# Tuning a minibinder against a beta-lactamase-related protein

The target is a beta-lactamase-related domain-containing protein from Actinomycetes, and the sequence shown may be a single domain of it.

Target sequence: MSSCLAIARIDRNEVEELISGDTSLLGGLDQRQIDEYSSFDLGSITKVLSTTSILIKFLETERLGIDNKVSKFLPAWDKGKKSEITLRHLLSHNSGLPAWRPFYISCQTADEVHSHISQIDLEQEPGTKFTYSDLGFITLGRIIEIVGSHNLDDIFYKVIAEPLGLASTKFGKPTDLNNVVATSIGDSIEYKMVESKKPYVIPEHSTDFARWRSHVLSGEINDGNSFHCFSGIAGHAGLFSNLIDLISFTQELNNSFKGEGFFDSRILNEFLAPSLEDSQGLGFKRWSVGPKSWSFGHFGFTGTGFAFHGRSQQALVYLTNRLHTVGEFKPMVEIWDSEFKNFSTRIARAS

Starting minibinder, 84 residues: MRIRLSVDFDPATGRKIIRFSYDDPDHHPHFPDRFRDRFRDLFDFLRHHRHHFGLDDDDLDRIWDAGEEIRENGGSFEITLEDD

Predicted structure:
Amino acid sequence: MSSCLAIARIDRNEVEELISGDTSLLGGLDQRQIDEYSSFDLGSITKVLSTTSILIKFLETERLGIDNKVSKFLPAWDKGKKSEITLRHLLSHNSGLPAWRPFYISCQTADEVHSHISQIDLEQEPGTKFTYSDLGFITLGRIIEIVGSHNLDDIFYKVIAEPLGLASTKFGKPTDLNNVVATSIGDSIEYKMVESKKPYVIPEHSTDFARWRSHVLSGEINDGNSFHCFSGIAGHAGLFSNLIDLISFTQELNNSFKGEGFFDSRILNEFLAPSLEDSQGLGFKRWSVGPKSWSFGHFGFTGTGFAFHGRSQQALVYLTNRLHTVGEFKPMVEIWDSEFKNFSTRIARAS
Amino acid sequence: MRIRLSVDFDPATGRKIIRFSYDDPDHHPHFPDRFRDRFRDLFDFLRHHRHHFGLDDDDLDRIWDAGEEIRENGGSFEITLEDD
């Protein structure tokens, strides 16, 4: 199906890795066997590794408060129900914003996207319904830039990547273009989404956009909004990383959970707590591993995922290029549920 | 401690090459028992993904036997799997 798989299971400092496959199935790209340094498009893991992580650090230094109104940072939001939206609402996916829009059809720049989001009608009252929303995290990315007074990628580097030694994790493009896995054929998946208006009902038409990518993506961000409007540097998607860096990050989350790590454990635990849904914290997804026991993490459309279980100090990293296939690809939720079941069984054995 | 198993493809012969390494910089006391438990866990993990790697029962038996050969001291092995 996909051309490669890199998985790690972590128990404190003990790491088990399973690595196999090639960077590409297609003969038009350089193929090489992957290793632990091969770069993967993280997709939505970006929401946690960058955006959520930076916000935790900003809370630690009191640069903002989790219940600040978005309009404090973005005055265009000081109208109607949007004036009630807080950072907490965005992080927990209950702001009322739509899940997804192909902004690149009518917008060319980050500023144009943010102006467009400020004008979009909410689908629900803030705080009343869970709707996983890229728009929310796009907005958090802008708020981070305002508070940090720099571009998101610079802030990510200084606040997260450099202190944690994540030498191969960066926005927009991988650190080594000769060791990156291929993803989809251009924008083909999002083209079909726009054309069919599924799974999202949207007003845009596929014929209104002339910049659909048609080549196999290798070292280019898969997400259309991030690539076309943000140069791959956005709060919802845009990171490349590898197995080594994600192992380190998940170990750091486990260390922080027990009060011995980079993130303040009281603030981290507030982010891990359930919001409207038991399955969602602030930025983190939550998965039950038993009565009153939860793992936390995120997975990405591109075939990536991680989970950590702070009480047992175990973690899972799962990296594929599921969108790089000749045929149909499995839904990410099916892939993840299978891997998570294995992980949860391992946790139960250790307790 | 780091334990890695990779499944590579030899382009010259079309055969699969299994590479395994075990690195324990802390030099844990009870090494052979810890190695056996960790290798068994990784082997079961590999078997769960066997369809992705195209590994049949004979392949898995060879991988298991190679792990048993180094159980006392750890280290690494490399084996080339037979076609069919």

The site centres on an exposed edge of the target's β-sheet. The binder's first strand pairs with this edge through backbone hydrogen bonds to target V15, E17 and I19. Its first helix lies alongside, covering the hydrophobic target residues L5, I7 and L18, while binder arginines meet target E14, E17 and E36.

All the complexes here are models, and the binding outcomes are predicted from them rather than measured. Each variant is built on the best design so far and compared with it, and its swaps carry forward only if it comes out ahead.

## The paired strand and the acidic edge

The first variant, R4Y+V7F, alters the binder's strand. R4 lies against target I19 and forms salt bridges with target E17 and E36, while the backbone of V7 hydrogen-bonds to target I19 and S20. Predicted binding is far weaker, and the binder can no longer be placed reliably. Lost charge pairing or crowding by the phenyl ring could be responsible, but the two swaps cannot be separated.

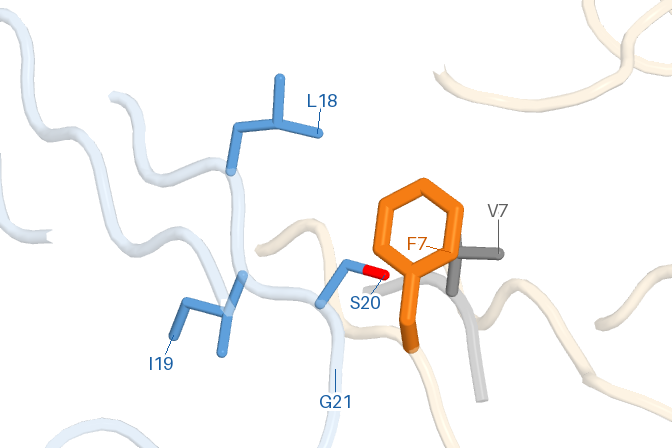
V7F, laid onto the earlier design's pose, with the old side chain in gray, the new one in orange and target L18, I19, S20 and G21 in blue. These views use one predicted model apiece and draw its polar contacts as dashes; some don't hold up in repeat predictions, and the text doesn't count them.

In the binder's helix, R38W replaces an arginine that forms a salt bridge with target E14. Computed binding goes down, and the model settles on no convincing arrangement. A bulky, neutral indole is probably a poor substitute for a flexible positive side chain beside this glutamate.

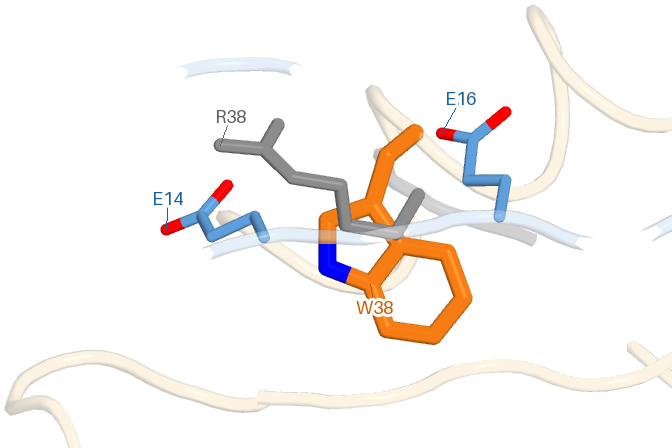
R38W beside target E14 and E16.

## Around the hydrophobic patch

H52R changes a helix histidine that rests against target L5. This variant is predicted to bind better and becomes the best design so far. R52 keeps that contact, reaches target M1, and hydrogen-bonds to target S2 and the backbone of target C4. Binder F53 also gains contact with target L5. Arginine's length and hydrogen-bond donors probably help it engage the target's N-terminal segment.

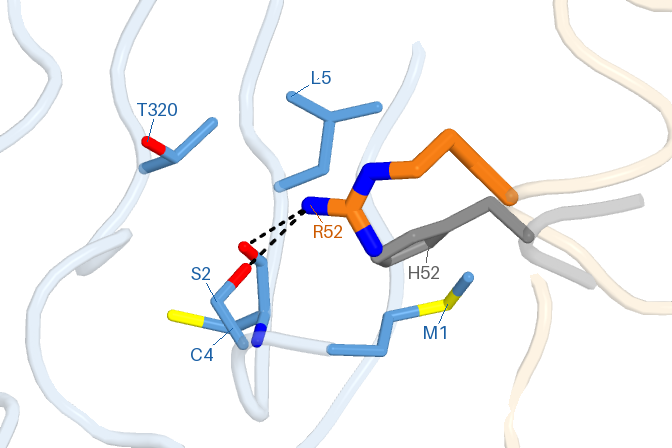
H52R with target M1, S2, C4, L5 and T320.

L5V shortens a binder strand residue whose side chain touches target L18 and whose backbone pairs with target E17 and I19. The variant comes out far behind in the prediction. Valine nevertheless keeps all these contacts. Binder R38 gains packing against target E14 and a salt bridge with target E16, while approaching the like-charged target R346. These changes do not readily explain so large a loss, although a short, branched valine may fill the space less well.

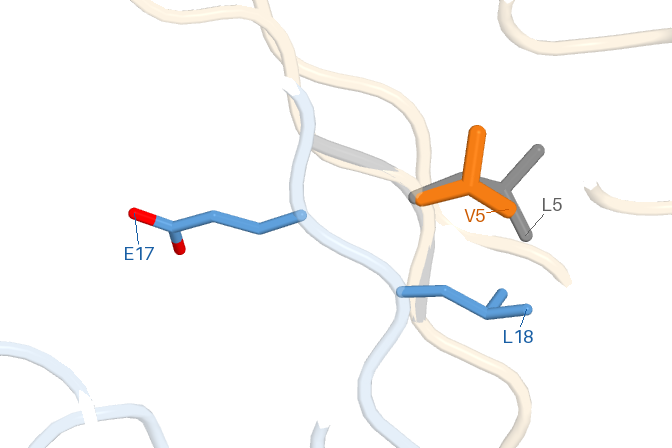
Binder L5V next to target E17 and L18.

V7Q+R52L alters both strand and helix. V7 makes backbone hydrogen bonds to target I19 and S20, and R52 engages target M1, S2, C4 and L5. Predicted affinity is much lower, with no trustworthy model of the complex. Leucine cannot make arginine's side-chain hydrogen bonds, and glutamine may fit poorly at position 7, so either swap could contribute. The binder keeps V7 and R52.

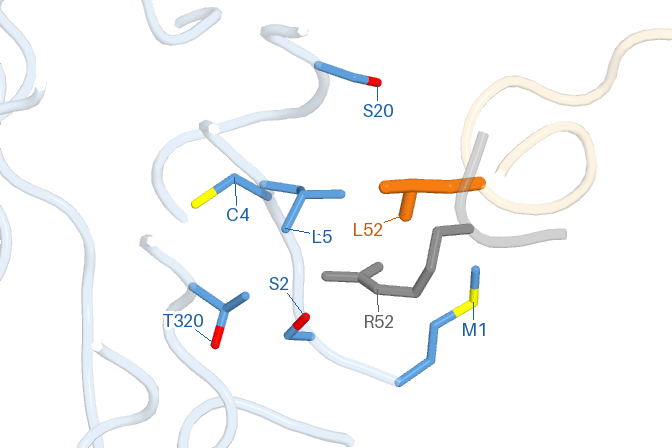
R52L among target M1, S2, C4, L5, S20 and T320.

## Along the sheet edge

I3L swaps one isomer for another at a binder position that pairs with the backbone of target V15 and E17 and leans on target E16. Computed binding goes up, so I3L joins H52R. Leucine preserves the pairing but gives up the E16 contact, while binder R38 gains a salt bridge to that glutamate and packs against target E14. Binder M1 trades its packing on target E14 for a backbone hydrogen bond to it. Moving the side-chain branch may leave R38 more room, though similar R38 contacts accompany L5V and so cannot guarantee a gain.

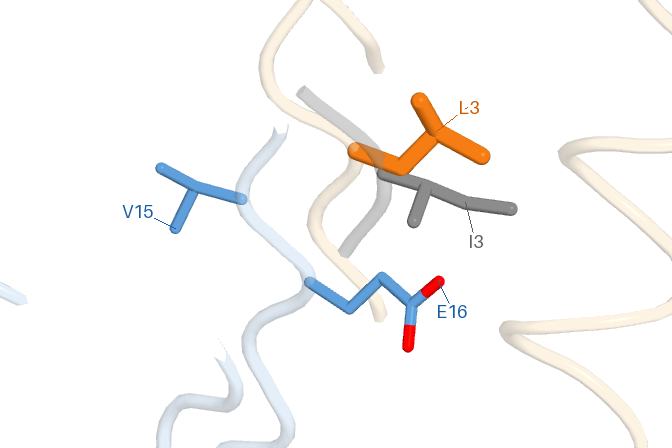
I3L beside target V15 and E16.

At the binder's N-terminus, M1I replaces a residue whose backbone hydrogen-bonds to target E14 and V15. The variant is predicted to bind worse. Isoleucine still pairs with V15 but loses the bond to E14, perhaps because branching near the backbone shifts the end of the strand.

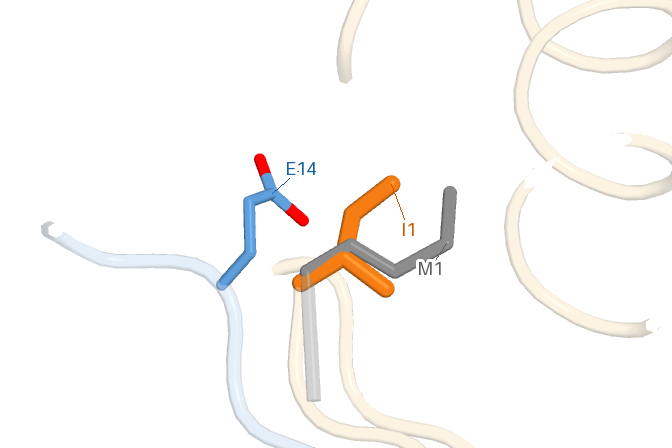
Binder M1I near target E14.

L42H changes a binder helix residue that only grazes target E16, E17 and L18. Computed binding drops sharply, and the binder's placement becomes uncertain. Such light contacts hardly account for this. Leucine may help seat the helix against the binder's own strand, in a space ill suited to a polar ring.

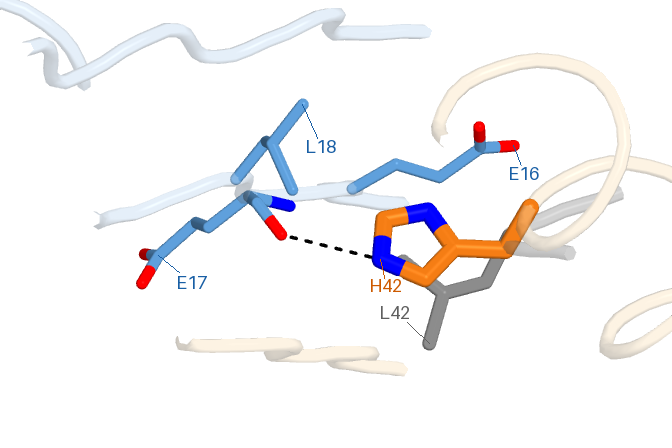
L42H with target E16, E17 and L18.

F9L removes an aromatic ring from the binder's strand, where it now just brushes target Q33. Predicted affinity is about the same, and F9 stays. The backbone of L9 hydrogen-bonds to Q33, and the ring appears to contribute little.

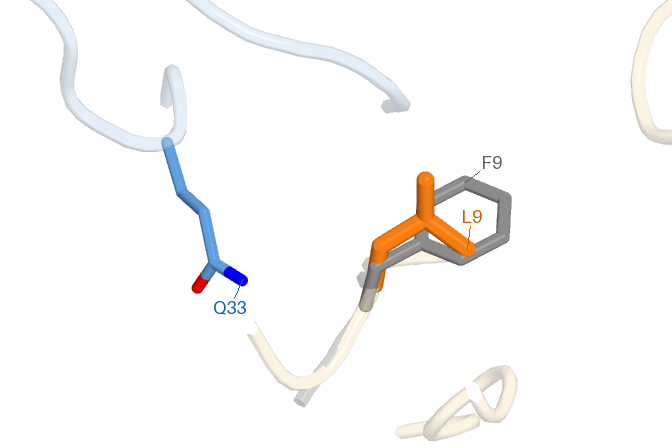
F9L next to target Q33.

S6M+H48D combines a strand swap with a helix swap. Binder S6 touches target I19, while binder H48 packs against and hydrogen-bonds to target N342. The pair comes out ahead in the prediction, and both swaps are kept. M6 spans target I19 and D35, whereas D48 loses N342 and makes only glancing contact with target R9. Methionine's longer reach may improve packing, and aspartate may suit the nearby positive charge, but neither swap is tested alone.

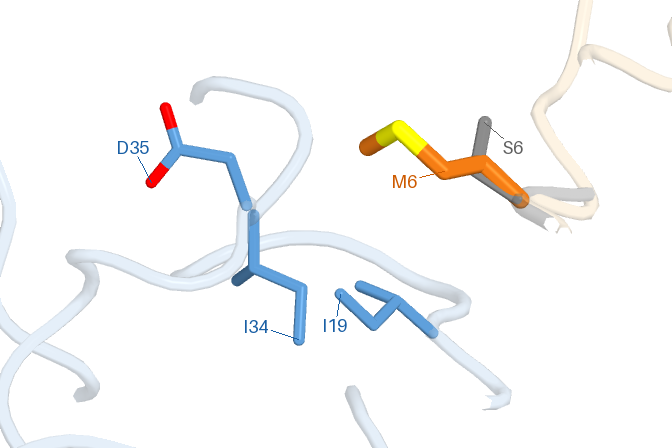
S6M with target I19, I34 and D35.

## The middle of the helix

F45L replaces a binder ring that lies across target I7, A8, R9, E16 and L18. Predicted binding hardly moves, so F45 remains. Leucine holds on to target I7, R9 and L18. Binder L5 and L46 lose contact with target L18, and binder D41 loses its backbone bond to target R9. New salt bridges, from binder D41 to target R346 and from binder D48 to target R9, may offset these losses.

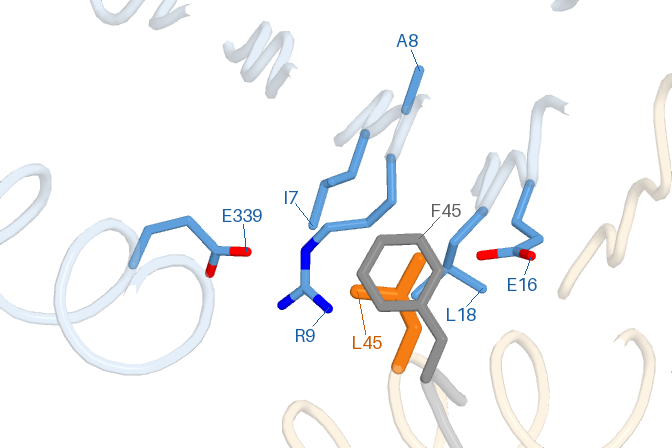
F45L against target I7, A8, R9, E16, L18 and E339.

H27R+F45L removes the same ring from the same patch and also changes a binder loop histidine that has no lasting contact with the target. The variant comes out level in the prediction, and neither swap is kept. R27 finds no stable partner either. L45 touches the same residues as before, with the same losses nearby, but the new salt bridges are absent. Binder R38 approaches target R346, and binder R52 bonds to the backbone of target S2. Together, the two variants suggest that leucine is adequate here even without those salt bridges.

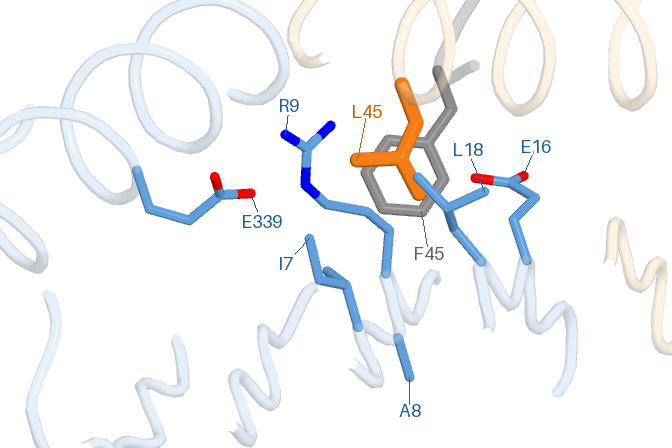
F45L in the H27R+F45L variant, with target I7, A8, R9, E16, L18 and E339.

F43H alters a binder helix position that makes no consistent contact with the target. Computed binding is essentially unchanged, and F43 is retained. Histidine also stays clear of the interface, which probably explains the tolerance.

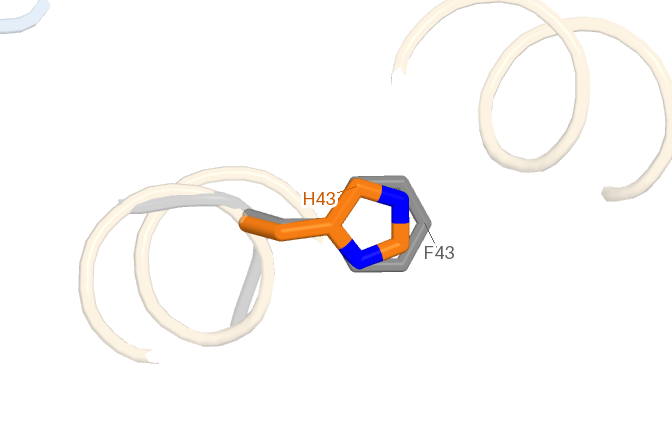
F43H, with no target residue close enough to be drawn.

D41H replaces a binder aspartate that sits near the like-charged target E16 and hydrogen-bonds through its backbone to target R9. The variant is predicted to bind about equally well and is not adopted. Histidine keeps the backbone bond and removes the negative charge, and binder R52 bonds to the backbone of target C4. The repulsion from E16 seems to cost little.

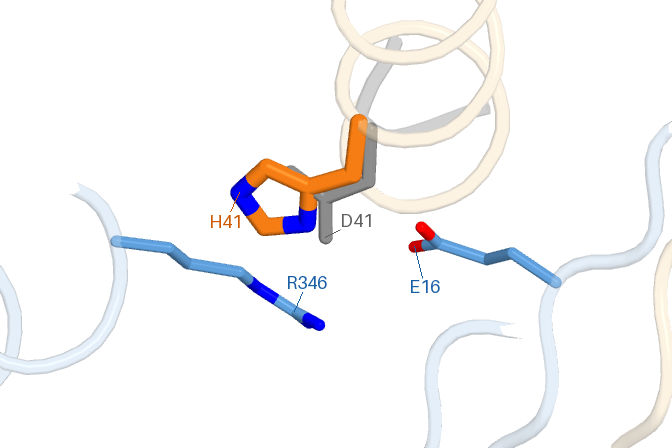
D41H with target E16 and R346.

## The whole interface

The best design overall is I3L+S6M+H48D+H52R, and its predicted binding is far stronger than that of the starting design.

Final sequence: MRLRLMVDFDPATGRKIIRFSYDDPDHHPHFPDRFRDRFRDLFDFLRDHRHRFGLDDDDLDRIWDAGEEIRENGGSFEITLEDD

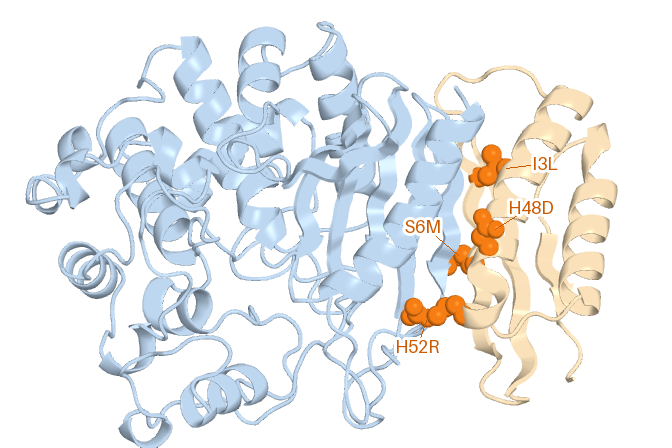
The final complex, with the target in pale blue, the binder in pale orange and the side chains that differ from the start as orange spheres.

The predictions favor a binder strand whose residues 1, 3, 5 and 7 pair with the backbone of target V15, E17 and I19. Along it, they prefer methionine to isoleucine at position 1, and leucine to the β-branched alternatives tried at 3 and 5. Binder R2, R4, R34 and R38 supply positive charge for target E14, E16, E17 and E36.

On the helix, binder F45, L46, H49 and F53 cover the patch around target L5, I7 and L18, with leucine also tolerated at 45. Arginine is favored over histidine at 52, although its contacts with the target's N-terminus do not persist in every model, including the final one. Binder M6 and D48 are supported only as a pair, while positions 9, 27, 41 and 43 tolerate the swaps tried.

The predictions argue against shortening binder L5 to valine, putting histidine in place of the hydrophobic L42, or trading R38 for tryptophan. They also disfavor enlarging binder V7 while removing the arginine at 4 or 52.